# Designing a minibinder for a SpoIIAA-like protein

The target is a SpoIIAA-like protein from Pontibacter, possibly a single domain of it.

Target sequence: MLLYQNGLIKLDYDPAKDILCVQYPDLHEFLLPEIHHSVGVIIETVRNYDIKSLLLDGRQTIVTTPPEYGREIALKLATGLAHTRLQKLARLESFNPEVEKRAIANEQAVHTTVLPPFELKNFTDEEQARAWLSAEKNLSNVSAPNTSL

Starting binder sequence: SASERRRAIYERYRARMEAAPGLDEGERAFREGKEELQRDMREEGPVDESDEIVLAHVDEAMRLREEHRRRERRAR

Backbone model:
């Protein structure tokens, strides 16, 4: 179901599986204010719908900004999502190796700066990503001590 | 039917959200209702009306959030 669309992003929600699919915006320097607004819309949608699974589709994203701007966008999104009840984020990797190299660097900055409370995993195959998002997270597991009080 | 069960879940949690004394209690009811609806949908498979019920549940929560925020602003 389409929840929101502008010239930069598309938000497609599967209410039964609780997956929000986001077409990641093209990153052009002259569109940075609109990109920042669109990131805000993503964050507010996740919060208001209490969404647990996010699929970021970066496969066809075009990037023309200097690296620091793409990093700032990624940090803003992850910071906002850290204040929601999001549990899992799957990212579809870019088809363009140079764009994907930038995305990996941004992801590393997210891990070290935000320390996100949600799981983040990269995929090349959309069906595998959706399957991972729909898998129940087993918080009671055999590999951890049982005395969690 | 699955549709009737999900409507019953929706109506039960709608009543709990409406009766909630404040934002925290309303949000708890919203989260519990959404989790119950989605658990039922996973066990019973896809049903077209289920999307509409989840979206109605979210819409009701948004309406009641604004109502509670207005009440809290007046109380200050």
């Amino acid at each position: 179901m389409l929840l929101y669309q502008n010239g930069l992003i598309k938000l497609d929600y599967d209410p039964a599986k609780d997956i929000l699919c986001v077409q990641y915006p093209d990153l052009h320097e002259f569109l940075l204010p609109e990109i920042h607004h669109s990131v805000g819309v993503i964050i507010e949608t996740v919060r208001n719908y209490d969404i647990k699974s996010l699929l970021l589709d970066g496969r066809q994203t075009i990037v023309t900004t200097p690296p620091e701007y793409g990093r700032e966008i990624a940090l803003k999104l992850a910071t906002g999502l850290a204040h929601t009840r999001l549990q899992k984020l799957a990212r579809l990797e870019s088809f363009n190796p140079e764009v994907e190299k930038r995305a990996i660097a941004n992801e590393q900055a997210v891990h070290t700066t935000v320390l996100p409370p949600f799981e983040l995993k990269n995929f090349t195959d959309e069906e595998q990503a959706r399957a991972w998002l729909s898998a129940e997270k087993n918080l009671s597991n055999v590999s951890a001590p049982n005395t969690s009080l | 039917s699955a549709s009737e069960r999900r409507r019953a879940i929706y109506e039960r949690y709608r009543a709990r959200m409406e009766a909630a004394p404040g934002l925290d209690e309303g949000e708890r009811a919203f989260r519990e209702g959404k989790e119950e609806l989605q658990r039922d949908m996973r066990e019973e498979g896809p049903v077209d009306e289920s999307d509409e019920i989840v979206l109605a549940h979210v819409d009701e929560a948004m309406r009641l959030r604004e109502e509670h925020r207005r009440r809290e602003r007046r109380a200050r």

Nothing here has been measured: every structure and every effect on binding is a computed prediction.

## 1. What happens when the binder takes I9->M and Q38->A?

The modelled interaction gets much weaker, with no reliable binding pose. Binder I9, in helix 1, has no steady target contact, but Q38, in helix 2, hydrogen-bonds to the backbone of target P15 and rests against target D18. Alanine cannot supply that bond, which may explain the loss. The starting design remains the parent sequence, the one that each candidate is built from and compared with.

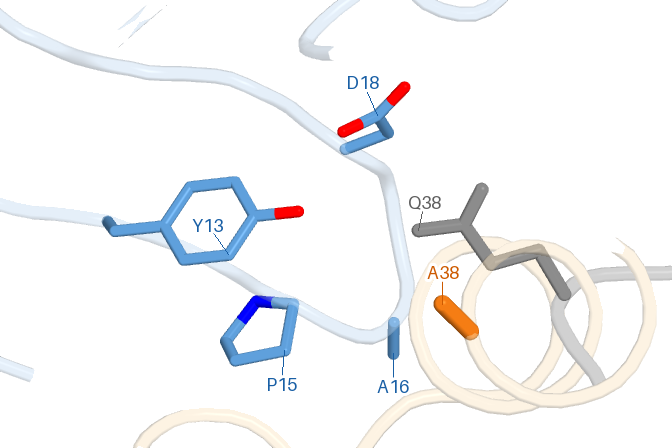
Q38->A laid onto the parent's pose near target Y13, P15, A16 and D18, with the old side chain gray, the new one orange and target residues blue. Here and below, any dashes link polar atoms that lie close in one sampled model; the description keeps to bonds found in a majority of the models.

## 2. How do R31->I and K34->F fare in helix 2?

They leave the modelled interaction far weaker and the pose uncertain. Binder R31 lies against target R85, while K34 forms a salt bridge with target D18 and hydrogen-bonds to the backbone of target Y49 and D50. Phenylalanine offers neither charge nor a hydrogen-bond donor, making it the likelier culprit.

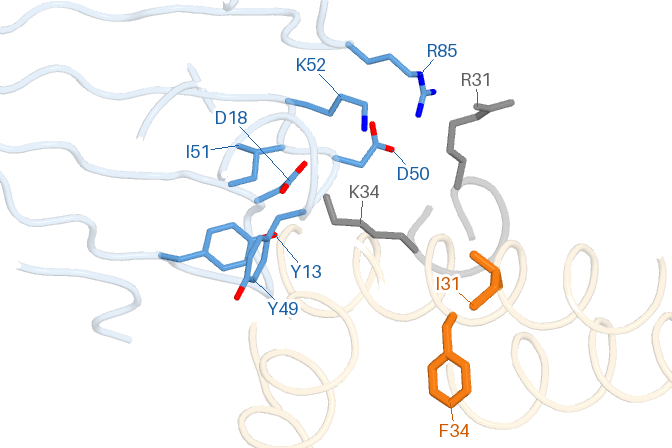
R31->I and K34->F laid onto the parent's pose near target D18, Y49, D50 and R85.

## 3. What about Q38->E with D51->N?

The modelled interaction weakens. Binder E38 gains a salt bridge with target K52, but loses the hydrogen bond to P15 and brings a negative charge beside D18, probably a poor trade. In helix 3, binder N51 touches target P15 as D51 does, and binder K34 adds a hydrogen bond to target Y13.

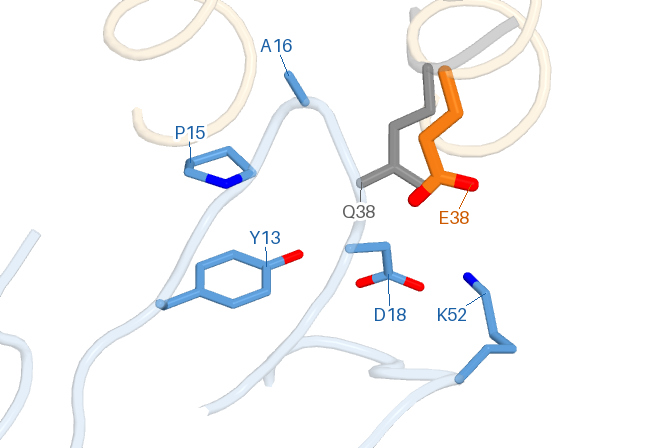
Q38->E among target P15, D18 and K52.

## 4. What do D51->F and M62->Y do in helix 3?

This candidate's modelled interaction is much weaker, and it finds no dependable pose. In the parent sequence, D51 sits against target P15 and M62 only grazes target N48. Aromatic rings may fit these sites poorly, though either mutation could be responsible.

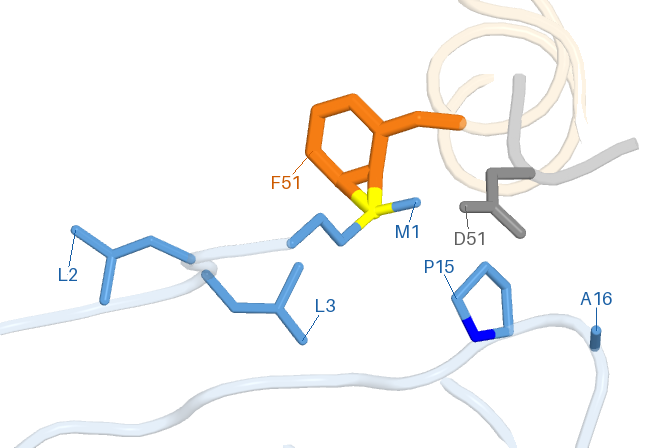
D51->F near target M1, L3, P15 and A16.

## 5. Where do L55->K and V58->L take the same helix?

The modelled interaction stays about level, so the parent sequence is retained. Binder L55 touches target M1, Y13 and Y49; K55 touches M1 and L3, presumably through its hydrocarbon stem. Binder L58 keeps valine's contact with Y49 and reaches Y13, perhaps compensating. Elsewhere, binder R31 replaces F30 against target D50, and binder D51 leaves P15.

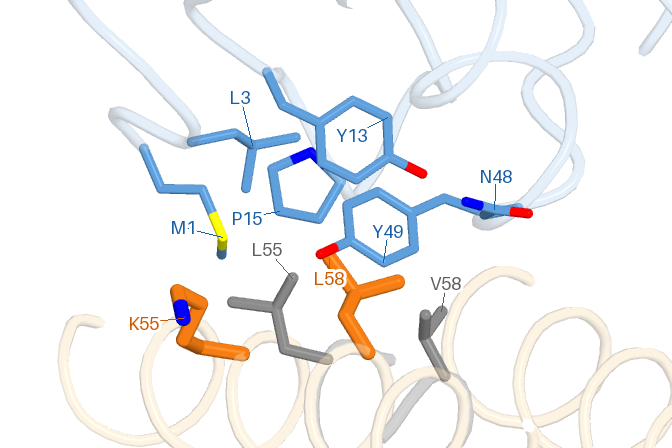
L55->K and V58->L beside target M1, L3, Y13 and Y49.

## 6. What follows from Q38->V and R65->M?

A large weakening of the modelled interaction follows, without a trustworthy pose. Binder Q38 and R65, the latter in helix 3, hydrogen-bond to the target backbone at P15 and N48 respectively. Neither nonpolar replacement can do that job.

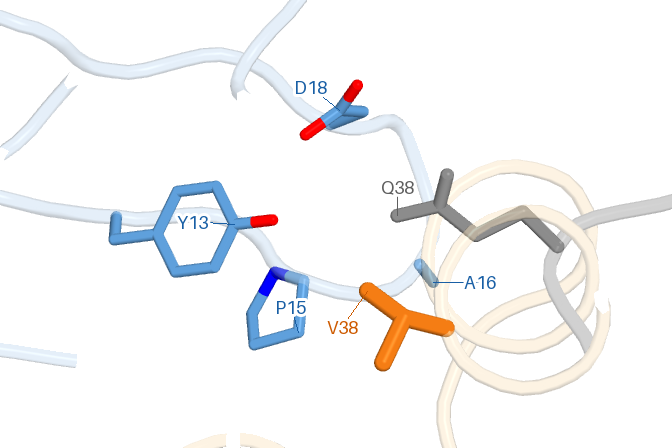
Q38->V laid onto the parent's pose near target P15, A16 and D18.

## 7. How does helix 2 respond to F30->I and E35->D?

The modelled interaction weakens sharply and the pose becomes unreliable. Binder F30 leans on target D50, whereas E35 hardly reaches target R85. Exchanging a flat ring for a shorter, branched side chain may spoil the packing, but the mutations are not tested apart.

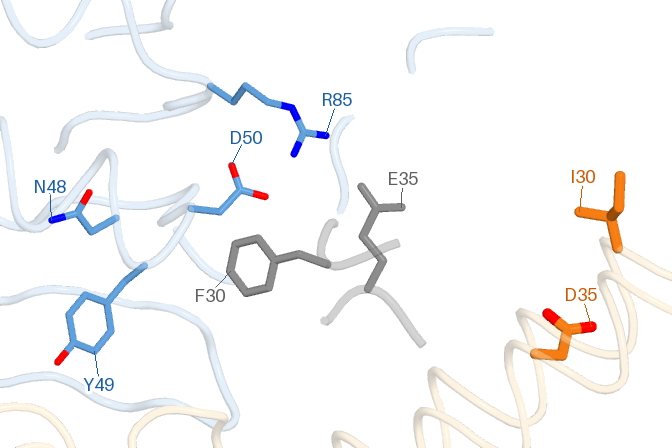
F30->I and E35->D laid onto the parent's pose near target Y49, D50 and R85.

## 8. What comes of Q38->R and L55->Y?

Again the modelled interaction is far weaker, with no settled pose. Arginine might seem a good partner for target D18, but it may be unable to reproduce Q38's bond to P15. Tyrosine may also be too bulky for leucine's place against target M1, Y13 and Y49.

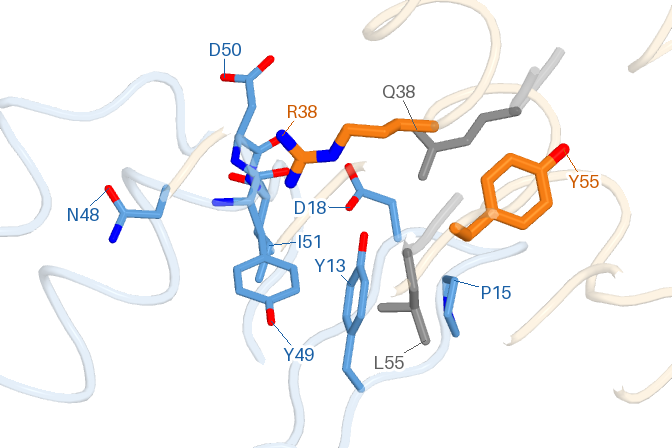
Q38->R and L55->Y laid onto the parent's pose near target Y13, P15, D18 and Y49.

## 9. And Q38->M together with D51->W?

This pair greatly weakens the modelled interaction and leaves the binder's placement in doubt. Both original residues meet target P15. Methionine approximates glutamine's length but lacks its hydrogen-bonding amide, and tryptophan is much larger than aspartate.

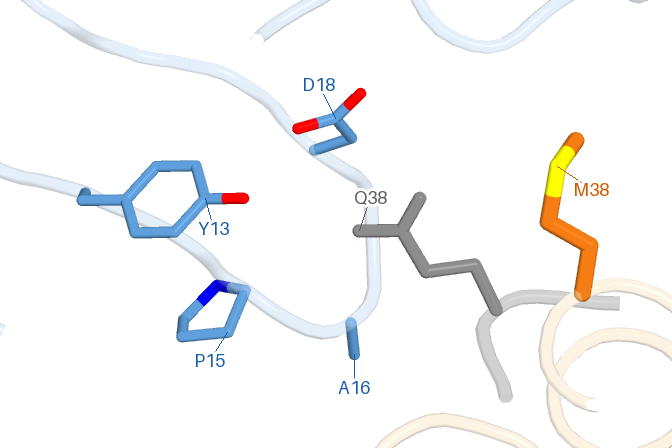
Q38->M laid onto the parent's pose near target P15, A16 and D18.

## 10. What is the effect of E35->L and D51->E?

The modelled interaction becomes much weaker, and no convincing pose emerges. Binder E35 only brushes target R85, and glutamate at 51 keeps the charge while lengthening the side chain beside target P15. These modest contacts do not explain so large a change.

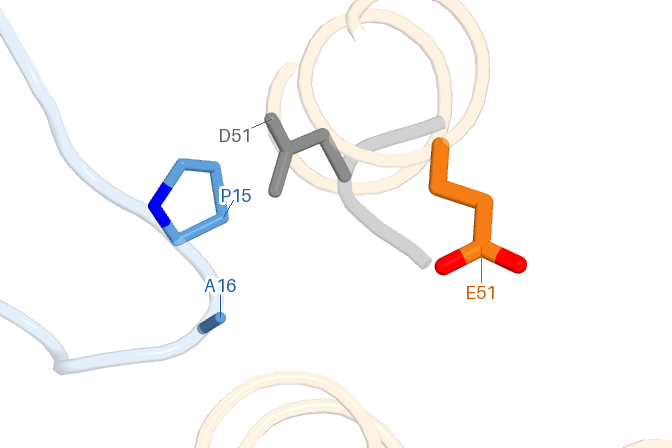
D51->E laid onto the parent's pose near target P15 and A16.

## 11. How does the binder do with F30->Y and R31->K?

Although both mutations are conservative, the modelled interaction is far weaker and the pose doubtful. Tyrosine adds a hydroxyl to the ring that meets target D50, and lysine keeps a positive charge where arginine faces target R85. The cause remains unclear.

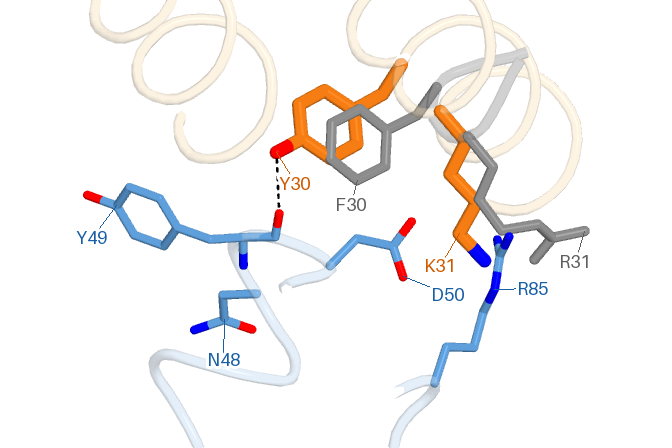
F30->Y and R31->K near target Y49, D50 and R85.

## 12. What changes with R31->Q and E44->D?

The modelled interaction gets stronger. Binder Q31 still lies against target R85, but without arginine's positive charge, which plausibly relieves repulsion. Position 44, also in helix 2, has no steady target contact before or after. Binder K34 gains a hydrogen bond to target Y13, and D51 gains one to the backbone of target A16, while L55 loses touch with target Y49. This candidate becomes the parent sequence, carrying both mutations forward.

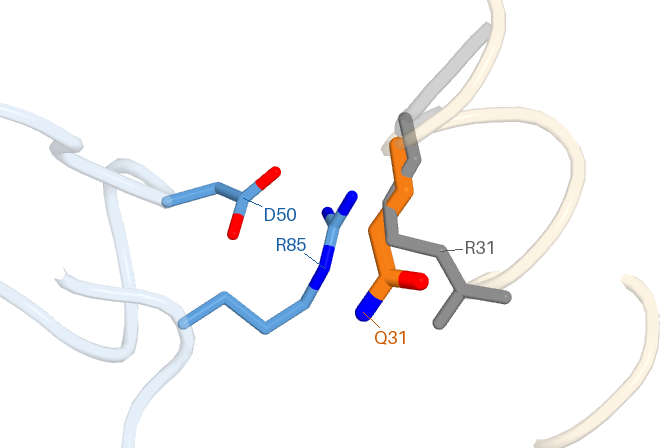
R31->Q beside target D50 and R85.

## 13. What do Q31->R and D48->E bring?

They make the modelled interaction much weaker. Binder R31 again puts like charge beside target R85, while binder position 48, in a loop, makes no lasting contact as either acid. Binder D51 loses its bond to target A16, and M62 comes away from target Y49.

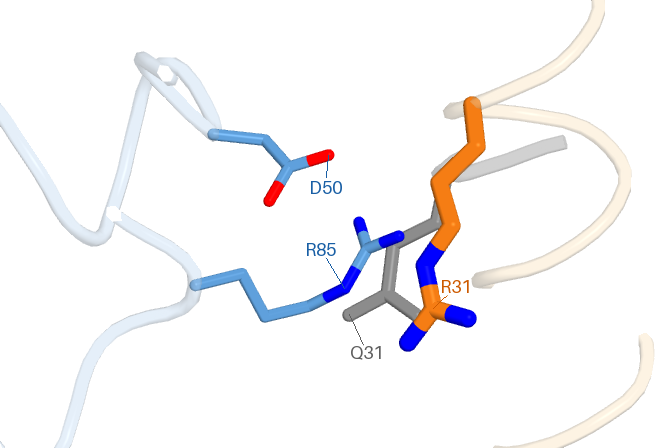
Q31->R beside target D50 and R85.

## 14. Suppose Q31->R is paired with S50->D?

The modelled interaction weakens greatly, this time without a credible pose. Binder S50, in helix 3, just skims target A16. An acid there, next to the binder's own D51, may add to any cost of returning arginine to the site by target R85.

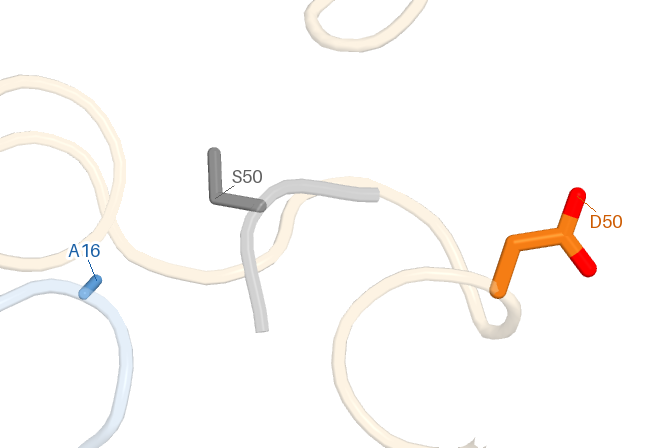
S50->D laid onto the parent's pose near target A16.

## 15. What if S3->A accompanies Q31->R?

The result is a weaker modelled interaction. Binder position 3, in helix 1, has no steady target contact in either form. R31 faces target R85 again, and binder K34 loses its bond to target Y13 and nears the positive target K52. Arginine is common to candidates 13 to 15, suggesting that position 31 matters, although it never changes alone.

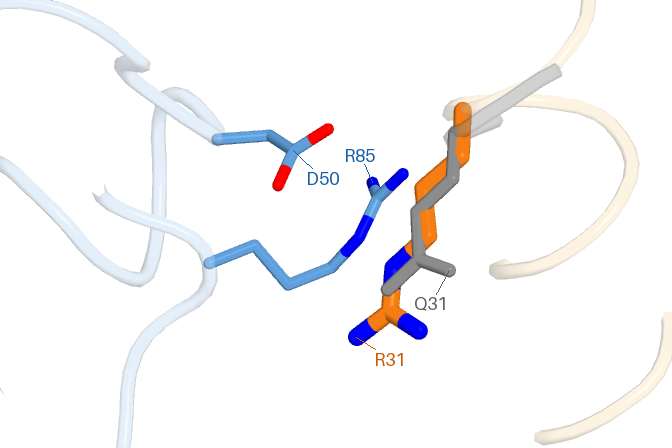
Q31->R near target D50 and R85.

## 16. How do Q31->Y and L55->M compare?

With these, the modelled interaction grows stronger. Binder Y31 keeps the contact with target R85 and extends to D50, and its uncharged ring should suit arginine's flat, positive tip. Flexible M55 retains leucine's contacts with target M1, Y13 and P15 and recovers Y49. Either or both may help, and both enter the parent sequence.

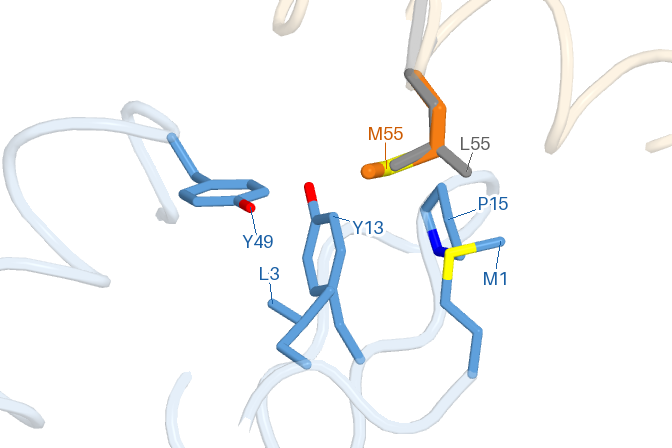
L55->M among target M1, Y13, P15 and Y49.

## 17. What happens with F30->Q and M55->A?

The modelled interaction is much weaker, and the pose can no longer be trusted. Binder F30 covers target Y49 and D50, while M55 spans target M1, Y13, P15 and Y49. A polar amide and a lone methyl group probably cannot replace that packing, so the parent sequence stands.

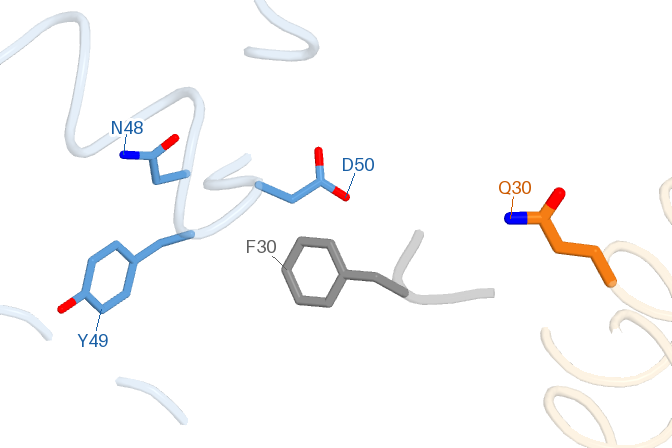
F30->Q laid onto the parent's pose near target N48, Y49 and D50.

## What does this target want from a binder?

The best design is candidate 16, which differs from the start by R31->Y, E44->D and L55->M. Its modelled interaction is much stronger than the starting one, and its interface is predicted with confidence.

Final binder sequence: SASERRRAIYERYRARMEAAPGLDEGERAFYEGKEELQRDMREDGPVDESDEIVMAHVDEAMRLREEHRRRERRAR

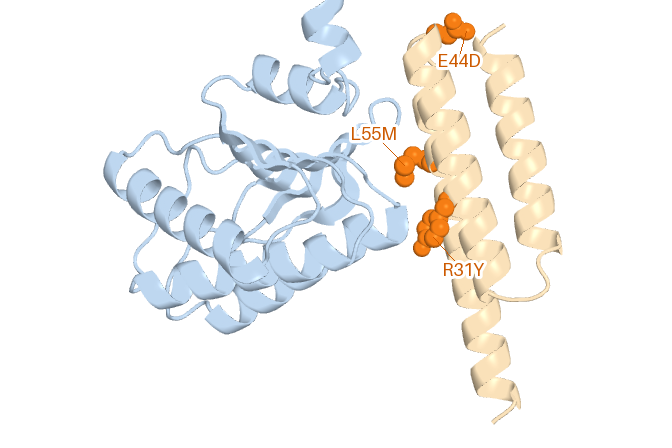
The final complex, with the target pale blue, the binder pale orange and side chains that differ from the start as orange spheres.

In binder helix 2, the predictions favor phenylalanine at 30 against target Y49 and D50, and an uncharged tyrosine or glutamine at 31 beside target R85. They retain K34, which pairs with target D18 and hydrogen-bonds to Y13 and the backbone of Y49 and D50, and Q38, whose amide meets the P15 backbone. Binder M41 against target A16 and R42 paired with target E136 also belong to the interface but are never varied.

In helix 3, they favor nonpolar side chains at 54, 55, 58 and 62, notably methionine at 55, over the surface formed by target M1, Y13, P15 and Y49. Binder D51 and R65 flank these, bonding to the target backbone at A16 and N48.

The predictions argue against positive charge at binder position 31, replacing F30, K34 or Q38, enlarging D51, and alanine or tyrosine at 55. Because every candidate carries paired mutations, these preferences remain inferences.